A glutamate at the end of a helix, within reach of all three heavy-chain CDRs of the starting antibody Fv, marked out the site on this target, an HTH luxR-type domain-containing protein from Actinomycetes. Every structure and every effect on binding described here came from computation, not experiment.

Target sequence: MRRPSDPVHRLSYREREVLALIAEGHSNTAIAKRLVVSEAAVGKHIGNILAKLDLPPADDVNRRVLAVLAYLRHSDD

Starting design: VH: EVQLVESGGGLVKPGGSLKLSCAASGFTFSRHRMSWVRQSPEKRLEWVATIWQLFDLIYYPDSVKGRFTISRDNAKNTLYLQMSSLRSDDTAIYYCTRQRYGTYAMDYWGQGTILTVSS VL: DIVVTQSPKFMSTSAGDRVSITCKARQDVDDSLNWYQQKPGQSPKLLIYRASNRHTGVPDRFTGSGSGTDFTLTISSVQSEDVADYFCQQSLSRSYTFGAGTKLELK

Modelled complex:
């Protein structure tokens, strides 16, 4: 069970699915196919994930990688 | 070597409950999606539950949703399937399966445990 | 659920023959199509994953091909130990579906 302060608690079920697939190395196209949704929908979910994890919209960082690292830091005991 | 050993099958009356276990060894259990797949007396394979290693996300087909609960205990390397409101068409061999990372093919299967639901 | 339809239902053949089993998905599953072999009295075993990749220990005579909706398992020279049921399975979405199976027998 995740700790109460874990930012992943703010993610919806669909957002957790998307983040899990990102963490397993899937592209947006692959995620869209696996969840049977459009790539636009995947992009929207990623944006929501980043906002909920308080990741900055910085131009020179890979926020996708930061989101995965944020999850892994909280899921490993 | 990868091993999956199911247990807990038996004879149950309709409406009854039963819990299956699957002991896993030979791999890092916590890194894999795990599933239960059943095979009817007619030899039809049906997926019945999956639990992801990330977020413990859980999925069921409509045929068992609300009656079956998959769970895992990573400290014990054990997968579970709690079944309730059992019906005669739940009669099957129940297999524990490991899913391959990234592609999710069921790359290792246990020997199966038999559930018979009969009046 | 993404239905997959497998044919033929039965195949009777001679040792050394080349045989093919087809699997058709109702919608595009990319290469997320797997093949399993189940010998009499045994559990299923993975043969082919992601349409065309042989699982560890699977002989070269087993070849998977296809993408999208149409997939084929080919056995280039059937051996007696290949007598089994064969199942395709899509693994694209969060639900998984199996074909109805093909029983391979020797004459």
């Amino acid at each position: 069970m995740r700790r109460p302060s874990d930012p992943v608690h703010r993610l919806s079920y669909r957002e957790r699915e998307v983040l899990a697939l990102i963490a397993e190395g899937h592209s947006n196209t692959a995620i869209a196919k696996r969840l049977v949704v459009s790539e636009a929908a995947v992009g929207k979910h990623i944006g929501n994930i980043l906002a909920k994890l308080d990741l900055p919209p910085a131009d020179d960082v890979n926020r996708r990688v930061l989101a995965v690292l944020a999850y892994l830091r909280h899921s490993d005991d | 070597e990868v091993q999956l050993v199911e247990s807990g099958g038996g004879l149950v009356k309709p409406g009854g409950s039963l819990k299956l276990s699957c002991a896993a060894s030979g791999f890092t259990f916590s890194r894999h999606r795990m599933s239960w797949v059943r095979q009817s007396p007619e030899k039809r394979l049906e997926w019945v539950a999956t639990i992801w290693q990330l977020f413990d996300l859980i999925y069921y087909p409509d045929s068992v949703k609300g009656r079956f609960t998959i769970s895992r205990d990573n400290a014990k390397n054990t997968l579970y399937l709690q079944m309730s409101s059992l019906r005669s068409d739940d009669t099957a061999i129940y297999y524990c399966t490991r899913q391959r990372y990234g592609t999710y093919a069921m790359d290792y299967w246990g020997q199966g445990t038999i559930l018979t639901v009969s009046s | 659920d993404i239905v997959v339809t497998q044919s033929p239902k039965f195949m009777s053949t001679s040792a050394g023959d080349r045989v093919s089993i087809t699997c058709k998905a109702r919608q595009d599953v990319d290469d997320s199509l797997n093949w399993y072999q189940q010998k009499p009295g045994q559990s299923p075993k993975l043969l082919i994953y992601r349409a065309s990749n042989r699982h560890t220990g699977v002989p070269d005579r087993f070849t998977g091909s296809g993408s999208g909706t149409d997939f084929t398992l080919t056995i280039s020279s059937v051996q007696s130990e290949d007598v089994a049921d064969y199942f395709c399975q899509q693994s694209l979405s969060r639900s998984y579906t199996f074909g109805a199976g093909t029983k391979l027998e020797l004459k």

Residues are numbered sequentially along each chain, not by an antibody scheme. That glutamate, target E24, formed a salt bridge with heavy R33. Heavy CDR-H2 lay against the target's Y13 to E24 stretch and reached its Y71, while the light chain met target K33 and R34.

The first mutant was light L92→E, in CDR-L3, where the leucine rested against target K33 and R34 and its backbone hydrogen-bonded to R34. Predicted binding fell far below that of the starting design, which remained the current lead. The mutant could not be placed reliably on the target, so there were no contacts to explain the loss.

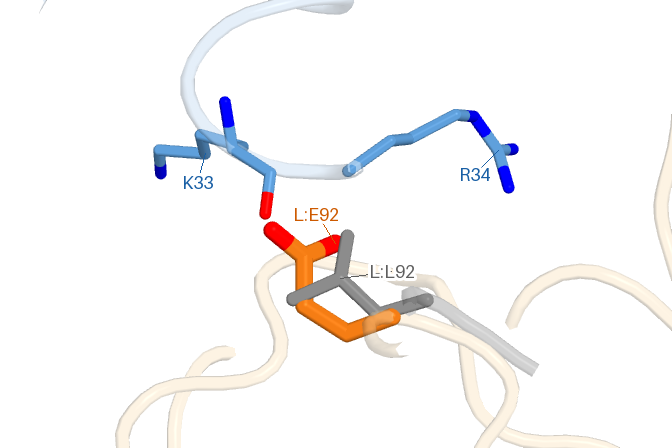
Light L92→E laid onto the earlier design's pose beside target K33 and R34, with the old side chain gray, the new one orange and target residues blue. The close-ups each come from a single predicted structure, whose polar contacts are dashed; the description keeps to bonds found in a majority of the models.

Heavy L54→K + G102→N changed two loops. In CDR-H2, L54 had touched target A20 and Y71; in CDR-H3, the G102 backbone had bonded to target R34. The computed consequence was a large gain, and this became the current lead. K54 stayed against target Y71 and hydrogen-bonded to the backbone of Y71, L72 and H74, while N102 touched target E24. Heavy F55 also reached target H74 and D76, though heavy Q53 lost its bond to E24. Lysine plausibly suited the carbonyls exposed at the end of the target helix, but the two edits shared the credit.

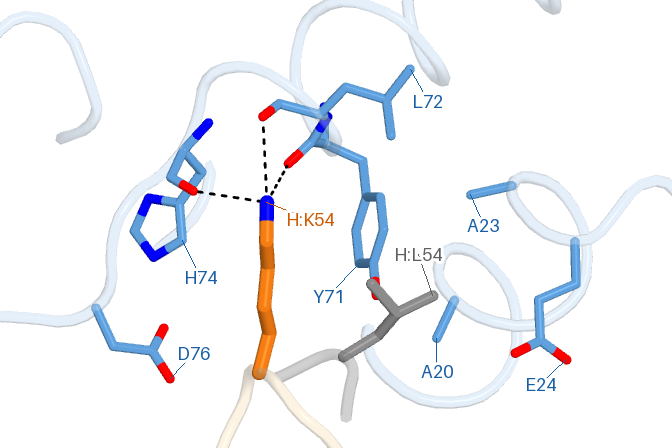
Heavy L54→K, with target residues including Y71, L72 and H74.

Heavy W52→L shrank a CDR-H2 residue that had covered target A20, L21 and E24. Against the current lead, the computed outcome was positive, and the edit was kept. The leucine only grazed target A20, but heavy Q53 regained its bond to target E24 and the heavy N102 backbone bonded to target H26. Removing the bulky ring may have let these neighbours settle.

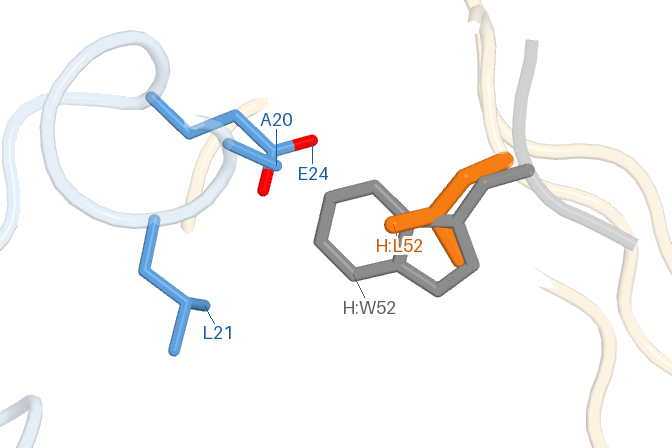
Heavy W52→L, with target A20, L21 and E24.

Heavy K54→V + light S91→E replaced the lysine bonded to the target's helix end and a CDR-L3 serine whose backbone bonded to target R34. Predicted binding afterwards was much reduced, and both were dropped. E91 kept its backbone bond and added a salt bridge to R34. V54 touched target Y71, H74 and S75 but could not reproduce the lysine's hydrogen bonds, and heavy F55 lost its bond to target D76. Those losses may have outweighed the new bridge, though either edit could have been responsible.

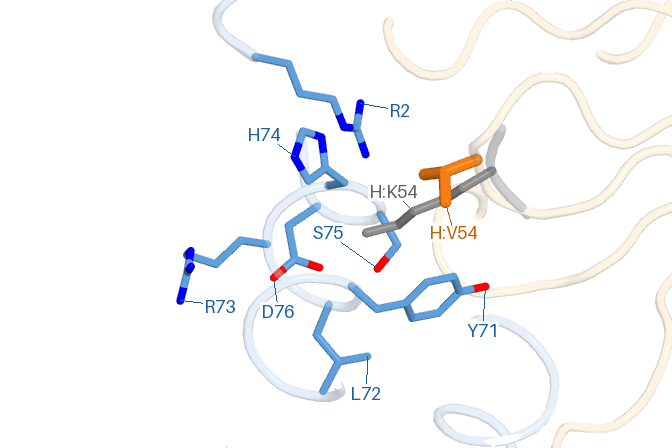
Heavy K54→V, with target Y71 through D76.

Heavy K54→Y + Y101→V replaced the same lysine along with a CDR-H3 tyrosine that lay against target E24 and bonded to the backbone of A23 and E24. The predicted result was a large loss relative to the current lead, which stood. Y54 touched target A20 and Y71 without the backbone bonds, V101 hardly reached E24, and heavy F55 let go of target H74 and D76. Both positions had given up contacts, so the blame could not be divided.

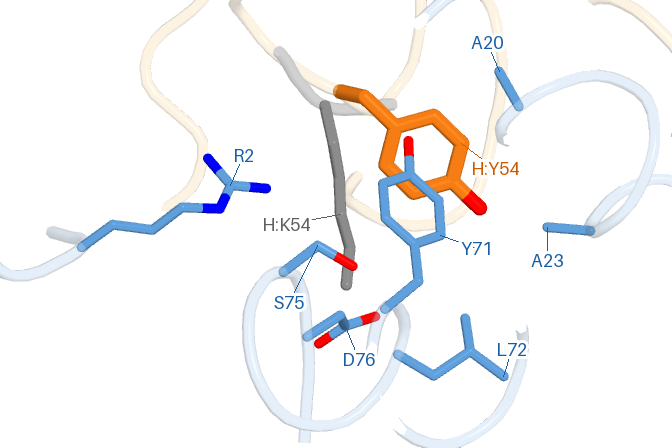
Heavy K54→Y, with target residues including A20, Y71 and L72.

Light S93→L altered a CDR-L3 residue with no lasting target contact. It made essentially no difference to modelled complex formation and was not kept. The leucine did lie against target R34, but extra contact with an already well-attended arginine apparently added little.

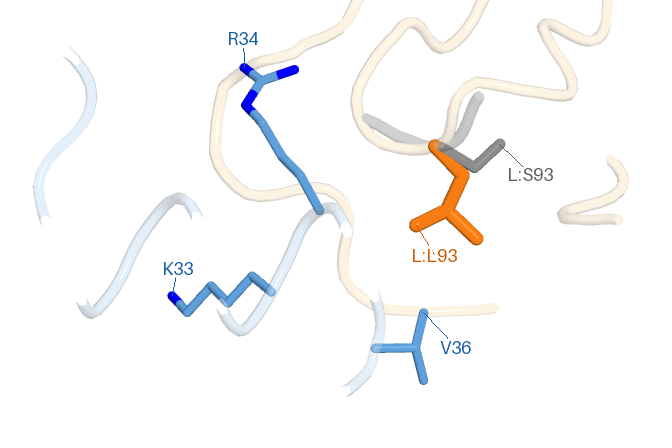
Light S93→L, with target K33, R34 and V36.

Light L92→E was then tried on the current lead, where the leucine touched target R34 and bonded to it through the backbone. The computed comparison was negative, and leucine stayed. The glutamate kept that bond and formed salt bridges with target K33 and R34, while light S32 lost its hydrogen bond to R34. Exposed charge pairs often barely repay the cost of shedding water, and these probably did not make up for the leucine's nonpolar contact.

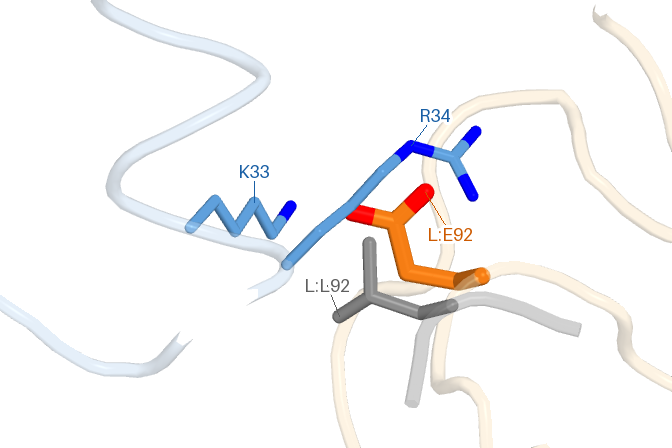
Light L92→E, with target K33 and R34.

Light S32→W put a large ring in place of the CDR-L1 serine that hydrogen-bonded to target R34. Binding was predicted to weaken, and the edit was discarded. The tryptophan lay against target H26 and R34, but heavy Y101 lost its bond to target A23, and heavy N102 its bonds to E24 and H26. The ring seemed to have crowded CDR-H3.

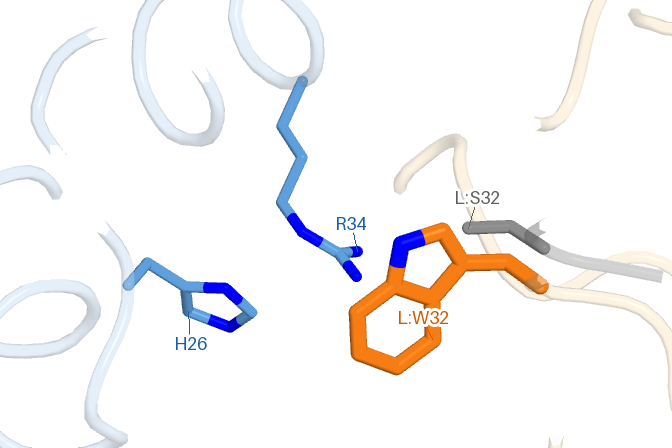
Light S32→W, with target H26 and R34.

Heavy L52→Y restored an aromatic ring where the leucine only brushed target A20. The modelled result was a loss, so the current lead was unchanged. Tyrosine made fuller contact with A20, but heavy K54 lost its bond to the target L72 backbone. As with the original tryptophan, bulk here appeared to interfere with neighbouring hydrogen bonds.

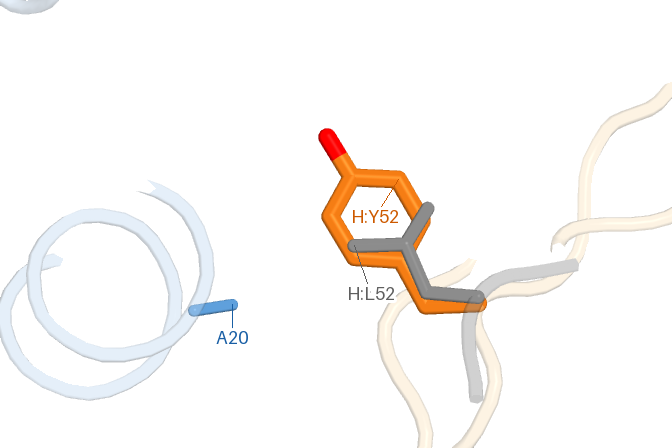
Heavy L52→Y, with target A20.

Light L92→Y offered a larger uncharged side chain in place of the leucine against target R34. The predicted consequence was a large loss, and it was rejected. Only the backbone bond to R34 remained at this position, and light D30 lost touch with target K33. The rigid ring presumably could not lie along the arginine as leucine had.

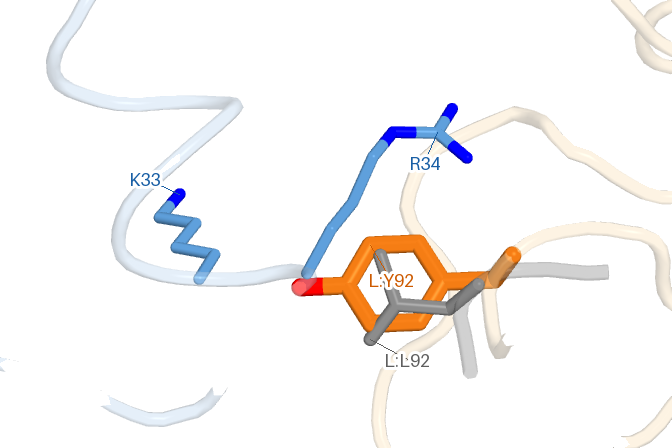
Light L92→Y, with target K33 and R34.

Heavy Y101→F removed the hydroxyl from the tyrosine that touched target E24 and bonded to the backbone of A23 and E24. The computed outcome was positive, and this mutant became the current lead. The ring stayed against E24, the hydrogen bonds went, and nothing new appeared. The contacts did not explain the gain, though the hydroxyl may have cost more to desolvate than it returned.

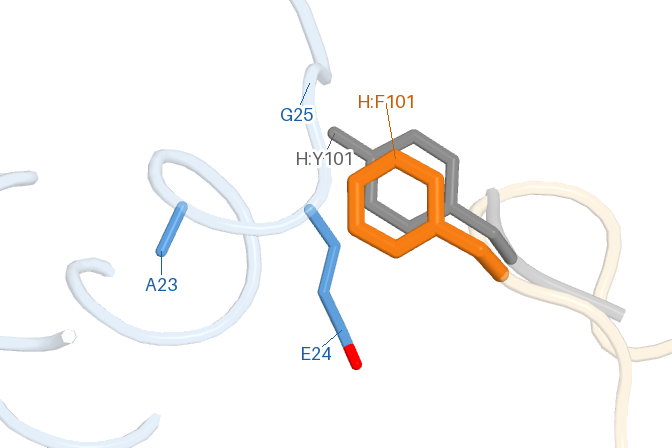
Heavy Y101→F, with target A23, E24 and G25.

Heavy R33→K kept the charge of the CDR-H1 residue paired with target E24. Predicted binding dropped sharply, and arginine was retained. Lysine still made the salt bridge, but hydrogen bonds were lost between heavy Q53 and target E24, heavy I58 and target Y13, and heavy N102 and target H26. Arginine's longer reach and flat guanidinium probably set a geometry on which the other loops depended.

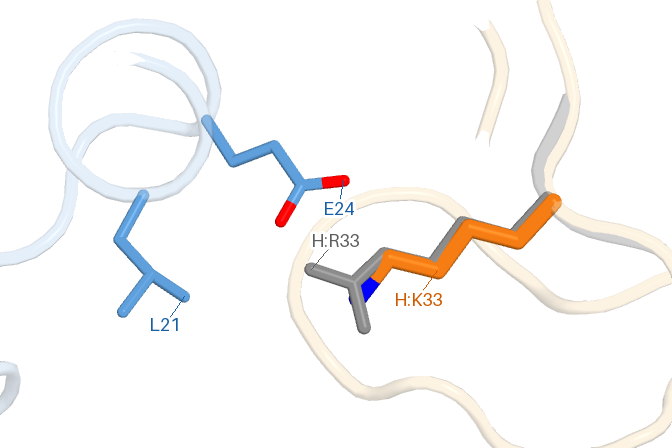
Heavy R33→K, with target L21 and E24.

Heavy K54→A trimmed away the side chain that bonded to the backbone of target Y71, L72 and H74. The prediction was a loss relative to the current lead, which stayed. Alanine touched target Y71, H74 and S75; heavy R31 gained a salt bridge to target D76 and heavy Q53 a bond to Y71, while heavy F55 lost its bond to D76. This single edit showed that the lysine mattered in its own right, most likely through its amino group.

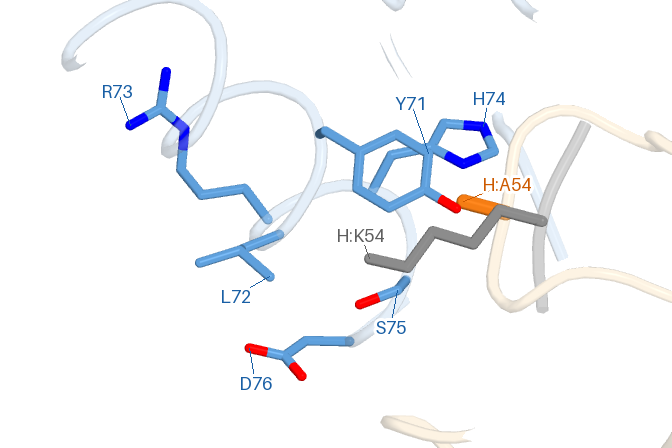
Heavy K54→A, with target Y71 through D76.

Heavy F101→W + N102→I changed the ring against target E24 and the asparagine that bonded to the E24 backbone and, through its own backbone, to target H26. Modelled complex formation suffered badly, and neither edit was kept. W101 made no persistent contact, I102 merely skimmed target E24, H26 and R34, and light S32 lost its bond to R34. Together, the bulkier residues seemed to have unseated this part of CDR-H3.

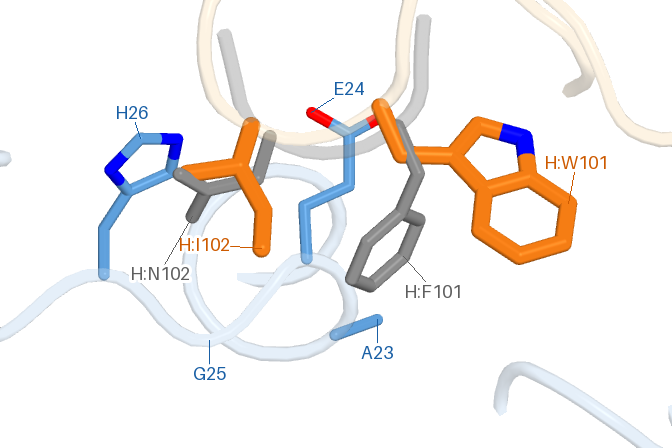
Heavy F101→W + N102→I, with target A23, E24, G25 and H26.

Heavy L57→D put a charge on the CDR-H2 leucine that lay across target Y13, R16 and E17. Against the current lead, the computed outcome was strongly negative, and it was dropped. Aspartate formed a salt bridge with R16 but gave up the leucine's packing; heavy K54 also lost its bond to target Y71, and heavy F55 its contact with target L19. Despite its charged residues, this patch apparently needed nonpolar cover, and E17 may have repelled the new acid.

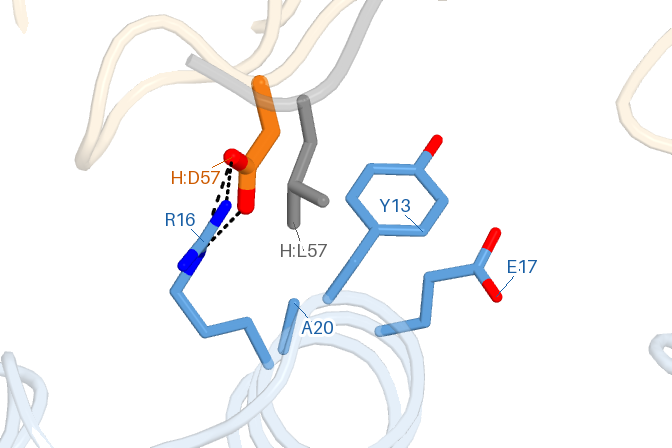
Heavy L57→D, with target Y13, R16, E17 and A20.

Heavy N102→Q lengthened the amide residue that bonded to target E24 and H26. Predicted binding was about unchanged, and asparagine stayed. Glutamine bonded to the target G25 backbone instead and rested against H26, suggesting that this loop offered an amide more than one workable partner.

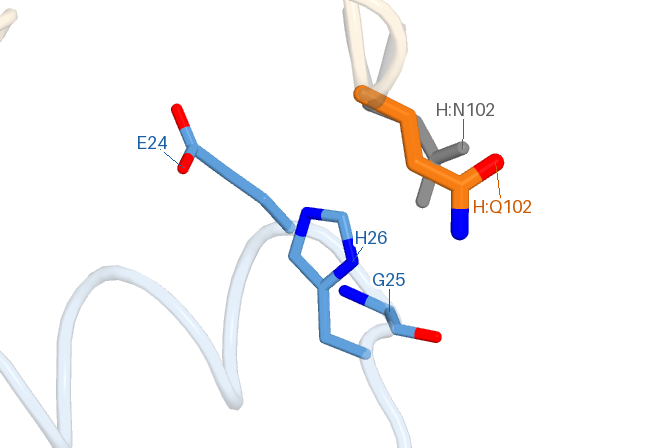
Heavy N102→Q, with target E24, G25 and H26.

Light L92→E came up again, now alongside heavy F101, with the leucine touching target K33 and R34. The computed result was a loss, and the current lead held. The glutamate kept the K33 contact and the backbone bond to R34 but formed no salt bridge. Light S32 again lost its bond to R34, and heavy I58 lost its bond to target Y13. The leucine's fit along the arginine once more looked more useful than an opposite charge.

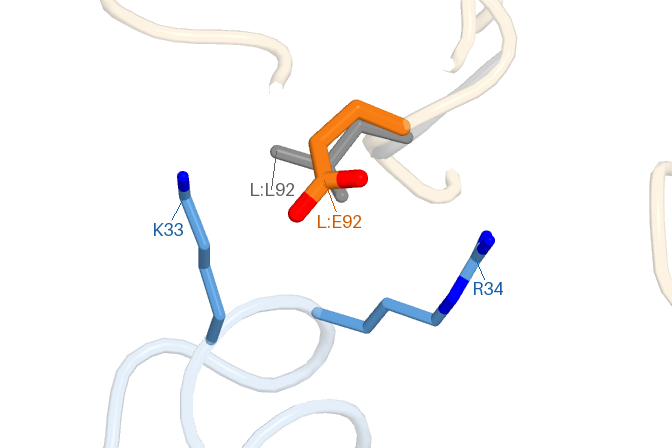
Light L92→E, with target K33 and R34.

Heavy K54→Y, this time alone, replaced the lysine bonded to the backbone of target Y71, L72 and H74. The predicted consequence was a large loss, and lysine was kept. Tyrosine touched target A20, E24 and Y71 but made none of those bonds, and the backbone bonds from heavy F55 to target D76 and heavy I58 to target Y13 disappeared. Like valine and alanine, it seemed unable to stand in for a long, charged hydrogen-bond donor.

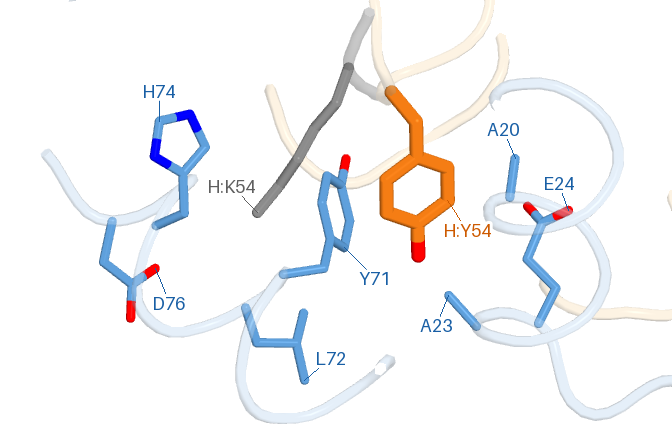
Heavy K54→Y, with target residues including A20, E24 and Y71.

The best design overall carried heavy W52→L + L54→K + Y101→F + G102→N, with the light chain unchanged. It was predicted to bind far better than the start, with a confidently modelled interface.

Final design: VH: EVQLVESGGGLVKPGGSLKLSCAASGFTFSRHRMSWVRQSPEKRLEWVATILQKFDLIYYPDSVKGRFTISRDNAKNTLYLQMSSLRSDDTAIYYCTRQRFNTYAMDYWGQGTILTVSS VL: DIVVTQSPKFMSTSAGDRVSITCKARQDVDDSLNWYQQKPGQSPKLLIYRASNRHTGVPDRFTGSGSGTDFTLTISSVQSEDVADYFCQQSLSRSYTFGAGTKLELK

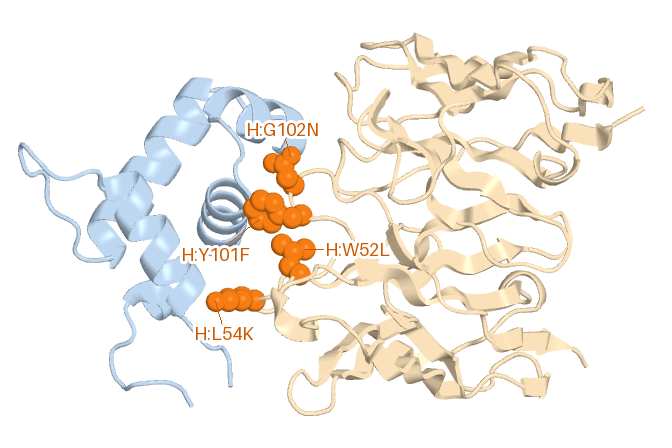
The whole final complex, with the target pale blue, the binder pale orange and side chains that differ from the start as orange spheres.

For this target, the predictions favored surrounding E24 with arginine at heavy 33, phenylalanine at heavy 101 and an amide at heavy 102, supported by hydrogen bonds from heavy Q53 and Y104, which were never varied. They favored lysine at heavy 54 for the backbone of target Y71, L72 and H74, and leucine at heavy 57 across target Y13, R16 and E17. At heavy 52, leucine was preferred to an aromatic ring. Around target K33 and R34, they favored leucine at light 92 and a small hydrogen-bonding residue at light 32. They weighed against crowding heavy 52 or light 32, putting tyrosine at heavy 54 or light 92, substituting lysine for heavy R33, and trading a well-fitted leucine for an acid simply because a basic target residue lay nearby.